# Substitutions in a Minibinder against DNA-(apurinic or apyrimidinic site) Lyase

The target is DNA-(apurinic or apyrimidinic site) lyase from Lactobacillaceae.

Target sequence: MRTIGPEPVAEQLTLAYMTATFGKSKKMIKPLLLDQSKIAGIGNIYADETLWMSKIHPMRPANSLTTDEIATLRQNIIDEMAMAIKGHGTTVHSFSTAFGEAGQFQNHLHVYGREGEPCERCGTIIEKIKVAQRGTHFCPLEQRL

Starting binder: QSMEEKIAEAVEKRLGSKYMKEAIERAKEEFKKDNTDADLTDPLDALAFAMLIMKKWREIKAAQ

Predicted structure:
Amino acid sequence: MRTIGPEPVAEQLTLAYMTATFGKSKKMIKPLLLDQSKIAGIGNIYADETLWMSKIHPMRPANSLTTDEIATLRQNIIDEMAMAIKGHGTTVHSFSTAFGEAGQFQNHLHVYGREGEPCERCGTIIEKIKVAQRGTHFCPLEQRL
Amino acid sequence: QSMEEKIAEAVEKRLGSKYMKEAIERAKEEFKKDNTDADLTDPLDALAFAMLIMKKWREIKAAQ
């Protein structure tokens, strides 16, 4: 039976856990972020957003991430999920709740659904590619293999 | 009624019917192509589909 990974909060998603879990894996980082047995509650939107915030290409083998990149990714995951899951520290539980806030939610997205638009940090046009069966949005200048 | 239809109806209720039929069709085609393992009972996948409908709606409106 598959287990659920730690919640994306500082006291569960520790740096030691991130380092051990991702530092030895040859798999691409985005599929690992989506794997609920690695970190609970990260969906396609937040995987793309946190990788953009961290300047990490979604196809990077997880074991190619430096110690600094792992630390940055951890902190960005915690910060973004805290903003998205006010008051409970858990993932969004229903479409009705998430969609009720969709307009405000869209204003805080940096790459997801923004292919063809300029990156807010550098102006490079956001690209969309398919990574492991998922449409994936990233800045090609700042998020390099 | 499928989850696709429920989500599309929620978006239409919010944005109105103008351009919506075309926006839904474009979003369905693109979403299936780019998200073959998506599960629309998952709230985040459902939200992603809803956001794609709204994106297509904006594109169609802007092209007028």
């Amino acid at each position: 039976m598959r287990t659920i990974g730690p919640e994306p909060v500082a006291e569960q998603l520790t740096l030691a856990y991130m380092t051990a879990t991702f530092g030895k894996s040859k798999k691409m980082i985005k599929p690992l972020l989506l794997d609920q047995s690695k970190i609970a509650g990260i969906g396609n939107i937040y995987a793309d957003e946190t990788l953009w915030m961290s300047k990490i290409h979604p196809m990077r083998p997880a074991n190619s991430l430096t110690t600094d990149e792992i630390a940055t990714l951890r902190q960005n995951i915690i910060d973004e999920m805290a903003m998205a899951i006010k008051g409970h520290g858990t993932t969004v539980h229903s479409f009705s709740t998430a969609f009720g806030e969709a307009g405000q939610f869209q204003n805080h997205l940096h790459v997801y659904g923004r292919e063809g638009e300029p990156c807010e940090r550098c102006g490079t046009i956001i690209e969309k590619i398919k990574v492991a069966q998922r449409g994936t949005h990233f800045c090609p200048l700042e998020q390099r293999l | 009624q499928s989850m696709e239809e429920k989500i599309a109806e929620a978006v239409e209720k919010r944005l109105g019917s103008k351009y919506m039929k075309e926006a839904i069709e474009r979003a369905k085609e693109e979403f299936k192509k780019d998200n073959t393992d998506a599960d629309l009972t998952d709230p985040l996948d459902a939200l992603a589909f809803a956001m794609l409908i709204m994106k297509k709606w904006r594109e169609i409106k802007a092209a007028q």

Both the complexes and the binding outcomes described here were computed from models; none of them was measured.

## Trial 1: p.Ile7Gln + p.Asp37Glu

The starting design was the first reference. Its Ile7, on helix 1, lay against the target's Phe95. Its Asp37, in the loop after helix 2, rested on the target's Gln133 and formed a salt bridge with the target's Arg134.

With both substitutions in place, the binder was predicted to bind much more weakly, and the reference stayed as it was. The model gave no trustworthy placement for either new side chain. One possible reason is that polar glutamine suits an aromatic neighbor less well than greasy isoleucine does. Glutamate keeps the charge of aspartate, but the trial cannot divide the blame between the two changes.

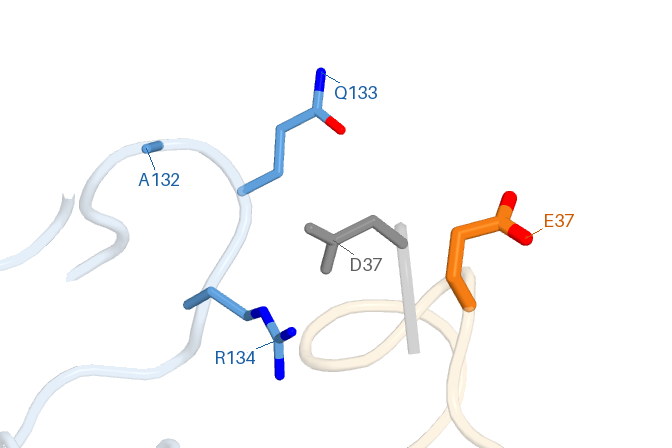
Close-up of p.Asp37Glu, with the old side chain in gray, the new one in orange and the target's Ala132, Gln133 and Arg134 in blue. Only one of the repeated predictions is pictured each time, with dashes for its possible hydrogen bonds; the text goes by what most predictions agree on, which may be fewer bonds.

## Trial 2: p.Ile24Val + p.Asp45Gly

Ile24, on helix 2, had no lasting contact with the target. Asp45, near the start of helix 3, formed a salt bridge with the target's Arg134.

Predicted binding was stronger, so both substitutions were carried into the new reference. Val24 still made no lasting contact, and Gly45 only grazed the target's Ile45. Elsewhere, the binder's Asp34 came to rest on the target's Arg134, while Asp37 lost its salt bridge with that same residue. These contacts do not explain the gain, since charged pairings were lost, and neither substitution was tested alone.

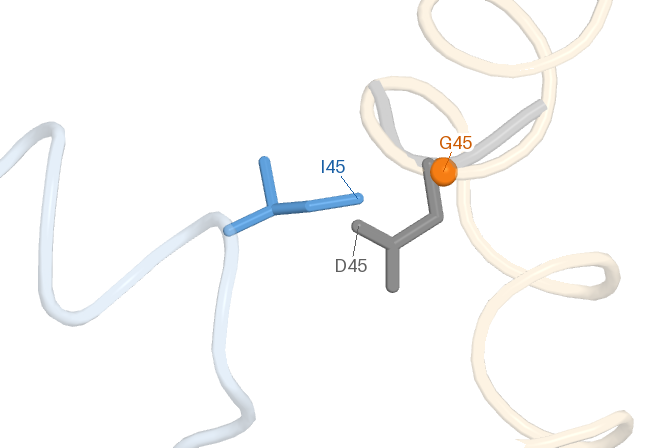
Close-up of p.Asp45Gly near the target's Ile45, with the old binder laid onto the new pose.

## Trial 3: p.Ala50Glu

Ala50, on helix 3, sat against the target's Phe99 in the reference.

The variant was predicted to bind more tightly, and p.Ala50Glu joined the reference. Glu50 itself came only marginally close to the target's Val92, but the whole pose shifted. The binder's Phe31 moved from the target's Ile45 to its Tyr112, and the backbone of Lys33 gained a hydrogen bond to the target's Lys130. Asp34 gave up its contacts with the target's Arg134 and paired backbone to backbone with Gly135. The improvement may come from this rearrangement more than from anything the glutamate touches.

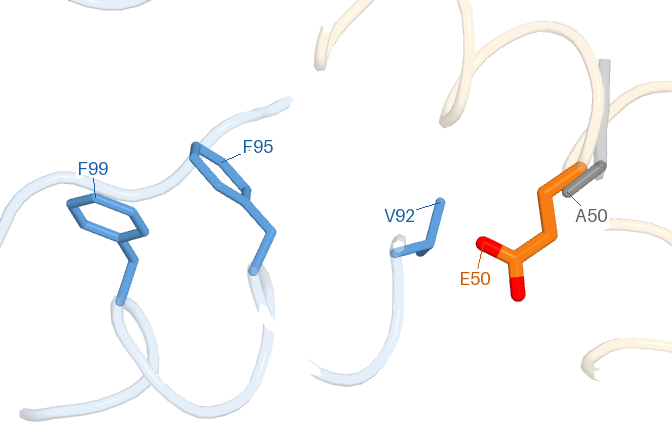
Close-up of p.Ala50Glu with the target's Val92, Phe95 and Phe99.

## Trial 4: p.Ala46Tyr

Ala46, on helix 3, had no lasting contact with the target in the reference.

Predicted binding was weaker, and the reference was kept. Tyr46 did find partners, lying against the target's Val92, Phe95 and Ser96, and the binder's Ala48 now touched the target's Ile45. Other contacts disappeared: Phe31 with the target's Tyr112, Met51 with Arg114, and the backbone pairing of Thr41 with Gly89. Probably the bulky ring won its own contacts at the expense of its neighbors'.

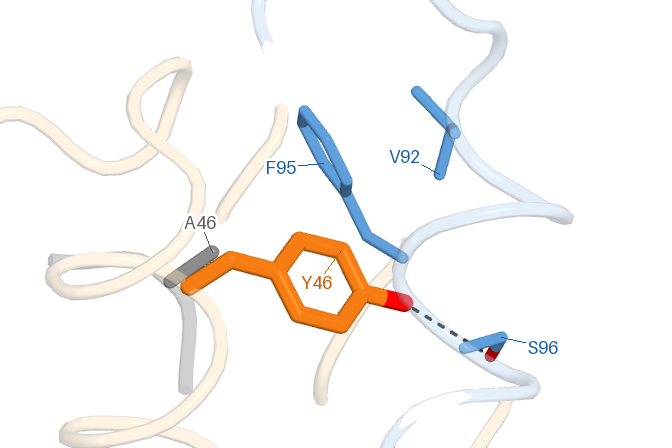
Close-up of p.Ala46Tyr with the target's Val92, Phe95 and Ser96.

## Trial 5: p.Thr36Met

Thr36, in the loop after helix 2, nestled against the target's Asn44, Ile45 and Tyr112 and hydrogen-bonded to Tyr112.

The variant was predicted to bind much more weakly, so the reference did not change. Met36 held no lasting contact, and the pose shifted. Asn35 took up contacts with the target's Ile45 and Tyr112, and the side chain of Asp34 bonded to the backbone of Gly135. In exchange, the binder lost Phe31's contact with Tyr112, the Lys33 backbone bond to Lys130 and the backbone pairing of Asp34 with Gly135. A likely factor is that methionine is longer than threonine and has no hydroxyl to offer the tyrosine.

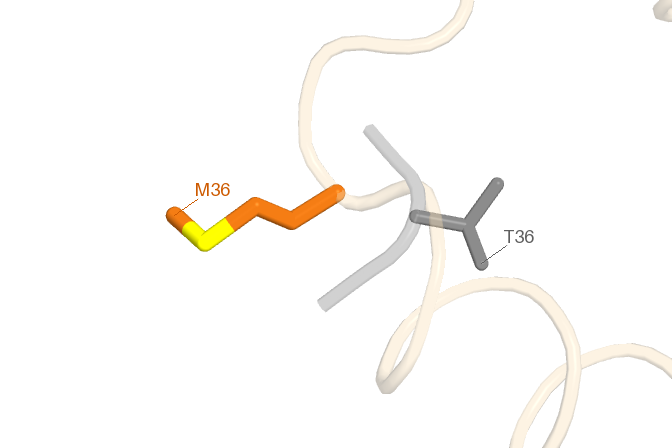
Close-up of p.Thr36Met, with the old binder laid onto the new pose and no target residue close enough to be drawn.

## Trial 6: p.Asp34Asn

Asp34, at the end of helix 2, formed a salt bridge with the target's Lys128. It also touched the target's Gly135 and paired with it backbone to backbone.

Predicted binding was much weaker, and the reference stood. The model did not settle on a reliable pose, so no new contacts can be read. Asparagine is close to aspartate in size but carries no charge, which suggests that the lost salt bridge mattered.

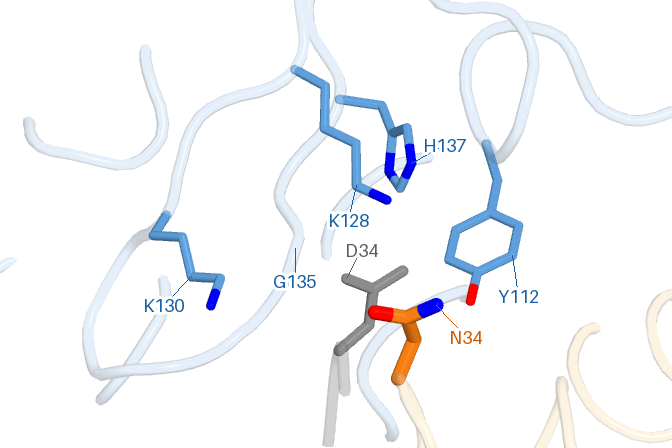
Close-up of p.Asp34Asn with the target's Tyr112, Lys128, Lys130, Gly135 and His137.

## Trial 7: p.Thr36Glu

This trial returned to Thr36, with its hydrogen bond to the target's Tyr112 and its contacts with Asn44, Ile45 and Tyr112.

The glutamate variant was predicted to bind more weakly, and it was not carried forward. Glu36 made no lasting contact. The binder's Phe31 moved back to the target's Ile45, and Asp34 exchanged its backbone pairing with Gly135 for a backbone bond to Arg134 and a side-chain bond to the Gly135 backbone. The Lys33 backbone bond to Lys130 was lost. Glutamate is polar, so polarity alone does not seem to be enough here; its greater size or its charge may be the problem.

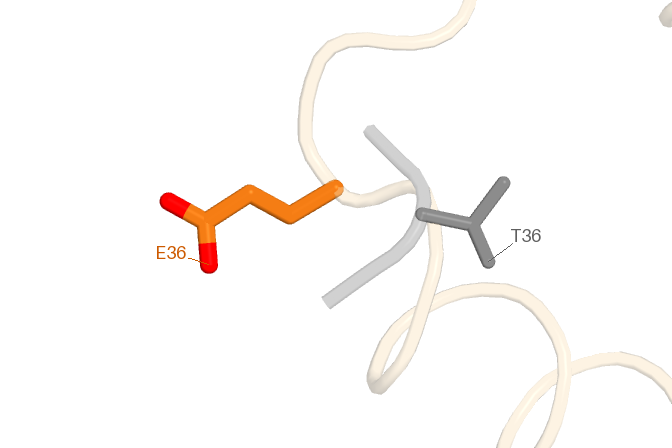
Close-up of p.Thr36Glu, with the old binder laid onto the new pose and no target residue close enough to be drawn.

## Trial 8: p.Ala10Leu

Ala10, on helix 1, touched the target's His93 in the reference.

Predicted binding was weaker, and the reference kept its alanine. Leu10 lay against the target's Ser96 instead of His93. A larger, greasy side chain probably gains little from a small polar neighbor, though one changed contact is thin evidence.

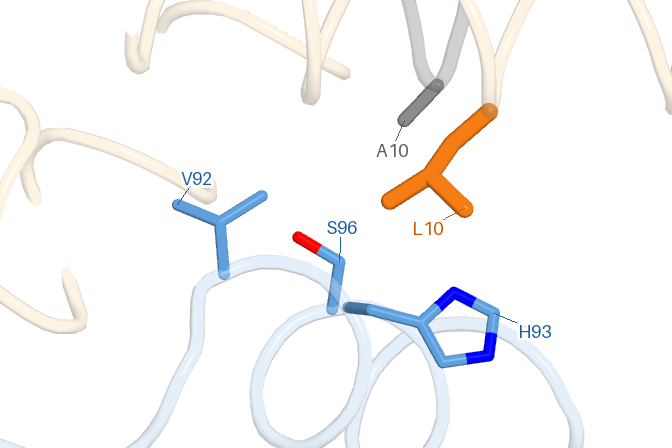
Close-up of p.Ala10Leu with the target's Val92, His93 and Ser96.

## Trial 9: p.Asp42Leu

Asp42, in the loop just before helix 3, hydrogen-bonded to the target's Tyr46 and rested against it.

The substitution was predicted to bind much more weakly, leaving the reference unchanged. Leu42 had only a marginal approach to the target's His88. Nearby, Thr41 lost its hydrogen bond to His88 and its backbone pairing with Gly89, while Pro43 traded Gly87 for His88. Ala48 gained a contact with the target's Ile45. Leucine's side chain cannot hydrogen-bond, which probably cost the binder its hold on Tyr46.

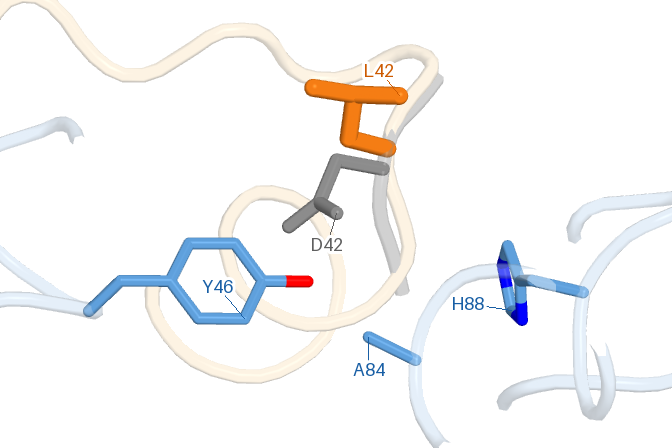
Close-up of p.Asp42Leu with the target's Tyr46, Ala84 and His88.

## Trial 10: p.Asp34Tyr

Asp34 was changed again, this time to a large aromatic residue. In the reference it still had its salt bridge with the target's Lys128 and its contacts with Gly135.

Predicted binding was much weaker, and the reference was retained. Once more the model offered no dependable pose. Tyrosine, like asparagine, lacks the negative charge needed to pair with the lysine, and it is also far bulkier.

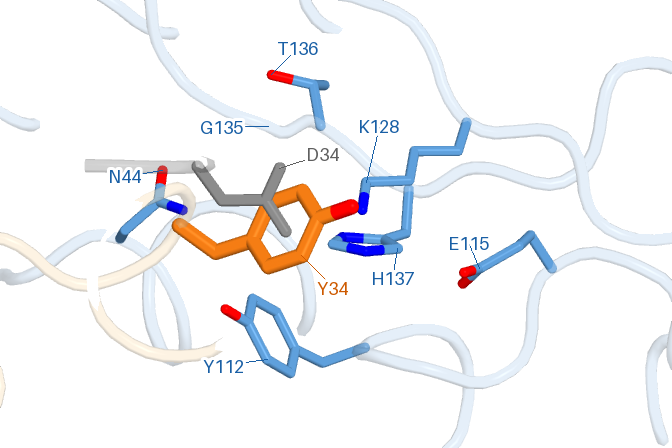
Close-up of p.Asp34Tyr, laid onto the earlier design's pose, with the target's Asn44, Tyr112, Glu115, Lys128, Gly135, Thr136 and His137.

## Trial 11: p.Leu44Asp

Leu44, near the start of helix 3, lay against the target's Ile45, Tyr46, His108 and Leu109.

The variant was predicted to bind more weakly, so leucine stayed in the reference. The binder adopted a different pose, in which the Asp44 side chain hydrogen-bonded to the target's backbone at Gly43, Asn44, Ile45 and Tyr46 and touched Gly43 and Ile45. The new hydrogen bonds apparently did not make up for the greasy contact that a charged side chain cannot supply.

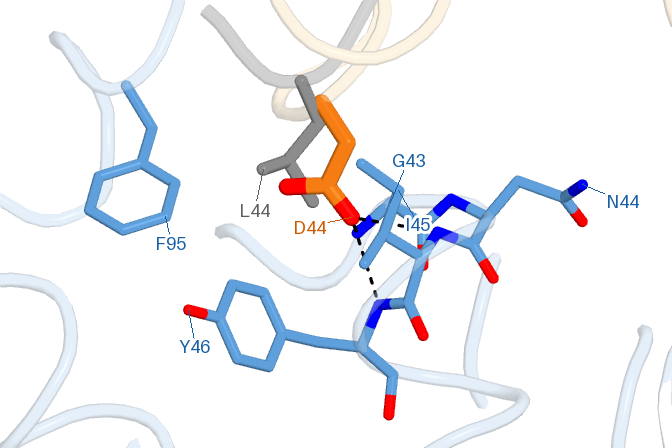
Close-up of p.Leu44Asp, with the old binder laid onto the new pose, and the target's Gly43, Asn44, Ile45, Tyr46 and Phe95.

## Trial 12: p.Pro43Arg + p.Leu44Val

Pro43, the first residue of helix 3, sat against the target's Ala84, Gly87 and Phe95. Its neighbor Leu44 covered the target's Ile45, Tyr46, His108 and Leu109.

Together the substitutions were predicted to bind much more weakly, and neither was kept. No pose was reliable enough to show where the new side chains went. Arginine is long and charged where proline was compact, whereas valine is only a smaller greasy residue. Arginine is thus the more drastic change, but the trial does not separate the two.

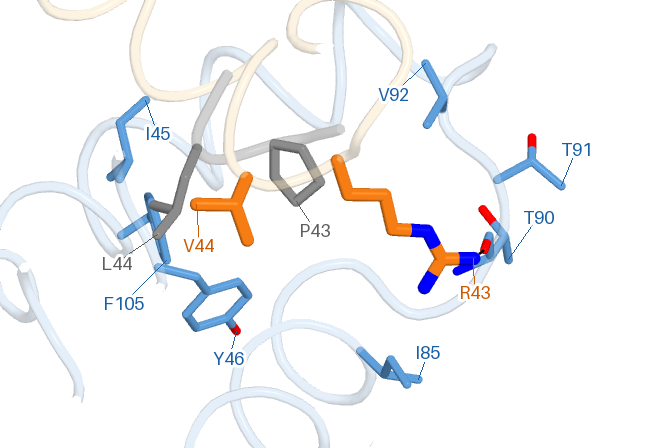
Close-up of p.Pro43Arg + p.Leu44Val with the target's Ile45, Tyr46, Ile85, Thr90, Thr91, Val92 and Phe105.

## Trial 13: p.Ala48Val

Ala48, on helix 3, touched the target's Tyr112.

Predicted binding was stronger, and p.Ala48Val entered the reference alongside p.Ile24Val, p.Asp45Gly and p.Ala50Glu. Val48 kept Tyr112 and added the target's Ile45 and Leu109. Some contacts were lost: Phe31 with Tyr112, Pro43 with Phe95, and Leu44 with Leu109. The likely benefit is that valine offers more greasy surface than alanine to a largely greasy set of neighbors.

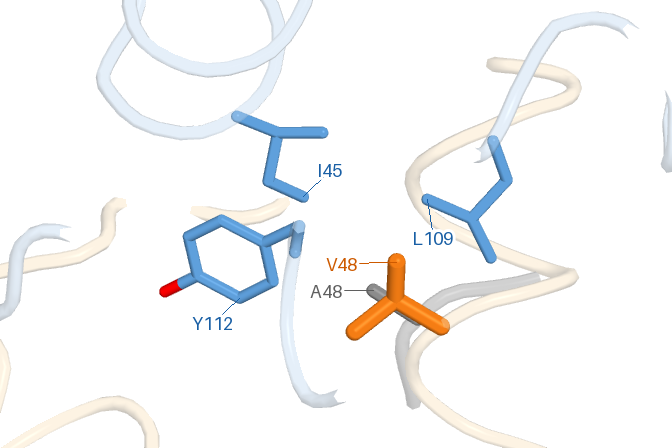
Close-up of p.Ala48Val with the target's Ile45, Leu109 and Tyr112.

## Trial 14: p.Thr41Lys

Thr41, in the loop before helix 3, hydrogen-bonded to the target's His88, rested on it, and paired backbone to backbone with Gly89.

The lysine variant was predicted to bind much more weakly, and the reference kept threonine. Lys41 came only slightly near the target's Gly41, and the pose shifted. Asp34 and Asn35 formed new hydrogen bonds to the target's Asn44, and Asn35 also bonded to Tyr112. Glu30 lost its salt bridge with Lys128, and Asn35 lost its bond to the Gln133 backbone. A long, charged side chain probably cannot take the place of a short polar one here.

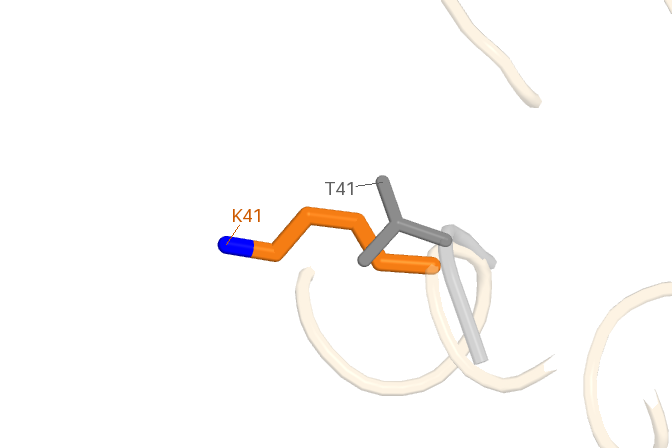
Close-up of p.Thr41Lys, with the old binder laid onto the new pose and no target residue close enough to be drawn.

## Trial 15: p.Thr36Pro

In the current reference, Thr36 hydrogen-bonded to both Asn44 and Tyr112 of the target and also touched Ile45.

With proline, predicted binding was much weaker, and the reference held. Pro36 lay against the target's Arg134. Asp34 lost its backbone pairing with Gly135, though it gained a backbone bond to Asn44 and a side-chain bond to the Gly135 backbone. Asn35 now touched Ile45, and the Lys33 backbone bond to Lys130 was gone. Proline's side chain has no hydrogen-bonding group, so it could not replace what threonine had supplied.

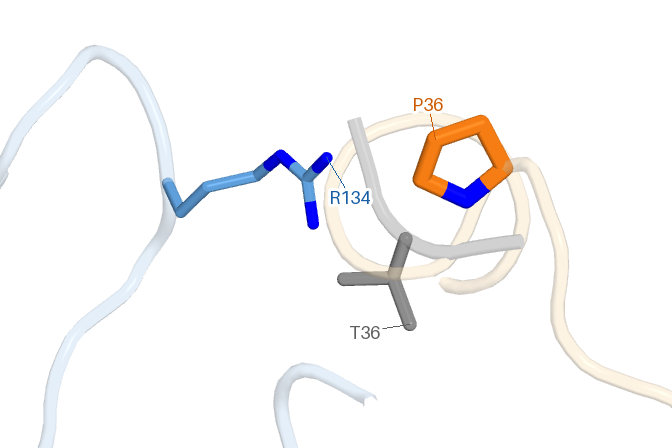
Close-up of p.Thr36Pro, with the old binder laid onto the new pose, and the target's Arg134.

## Trial 16: p.Asp42Asn

Asp42 still held its hydrogen bond and close contact with the target's Tyr46.

Asparagine was predicted to bind much more weakly, and the reference was unchanged. The modeled pose was too uncertain to interpret. Because asparagine is similar in size and still polar, the negative charge of aspartate may be what counts, which would also fit the result with leucine.

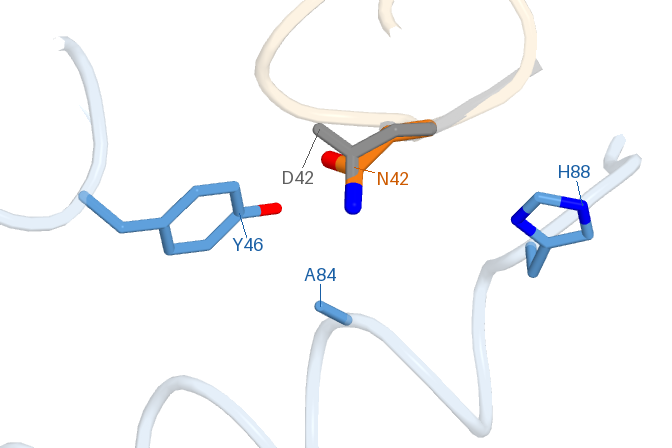
Close-up of p.Asp42Asn, laid onto the earlier design's pose, with the target's Tyr46, Ala84 and His88.

## Trial 17: p.Met51Lys

Met51, on helix 3, rested against the target's Leu109, Gly113 and Arg114.

Predicted binding was much weaker, and methionine stayed. Lys51 made no lasting contact, and the pose shifted. Asp34 and Asn35 again bonded to the target's Asn44, with Asn35 also reaching Tyr112, while Glu30's salt bridge with Lys128 disappeared. A positive charge is probably unwelcome beside the target's Arg114 and greasy Leu109.

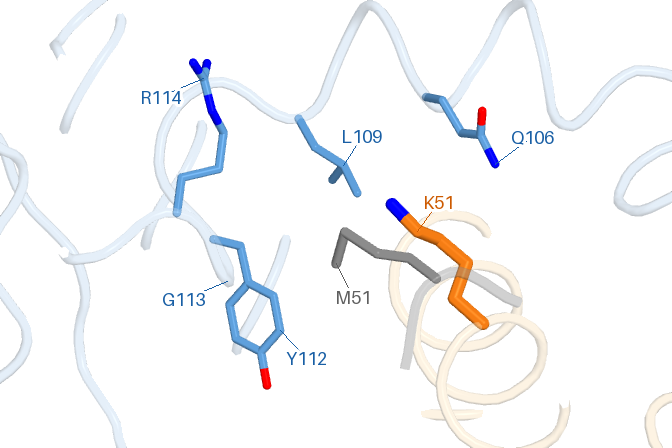
Close-up of p.Met51Lys with the target's Gln106, Leu109, Tyr112, Gly113 and Arg114.

## The best design

The best design overall was the one reached in Trial 13, carrying p.Ile24Val, p.Asp45Gly, p.Ala48Val and p.Ala50Glu. It was predicted to bind much more tightly than the starting binder.

Final sequence: QSMEEKIAEAVEKRLGSKYMKEAVERAKEEFKKDNTDADLTDPLGALVFEMLIMKKWREIKAAQ

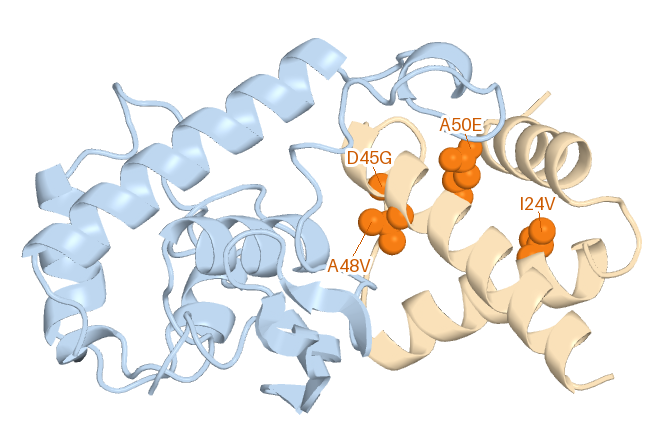
The whole final complex, with the target in pale blue, the binder in pale orange and the side chains that differ from the start as orange spheres.

## What this target wants from a binder

The predictions favor an acid at two positions. Asp34 faces the target's Lys128 and Asp42 faces its Tyr46, and every replacement tried at either one, including the near-twin asparagine, was predicted to weaken binding greatly.

They favor short, polar threonine in the loops. Thr36 bonds to the target's Asn44 and Tyr112, and methionine, glutamate and proline were all predicted to be worse there. Thr41 meets His88 and Gly89; only lysine was tried, and it fared badly.

On helix 3, the predictions favor greasy side chains at 44, 48 and 51, facing the target's Ile45, Tyr46, Leu109 and Tyr112. Valine was better than alanine at 48, while charge was unfavorable at 44 and 51. Whether valine would serve at 44 remains open, because it was tried only together with p.Pro43Arg.

More bulk is not always better. Alanine was favored over leucine at 10 and over tyrosine at 46, even though the tyrosine made new contacts. Glutamate was favored at 50, where the final model shows it hydrogen-bonded to the target's Ser96.

Some lessons stay tentative. Ile7 rests on Phe95 in the final model, but its replacement was tested only alongside p.Asp37Glu. The gain from p.Ile24Val + p.Asp45Gly likewise belongs to the pair. Met3 and Leu47 also touch greasy target residues in the final model, but neither was varied.

In short, the predictions favor keeping the acids and small threonines that meet the target's polar groups, filling the greasy stretch of helix 3 with side chains of moderate size, and avoiding lysine at 41 and 51, added bulk at 10 and 46, and any loss of charge at 34 and 42.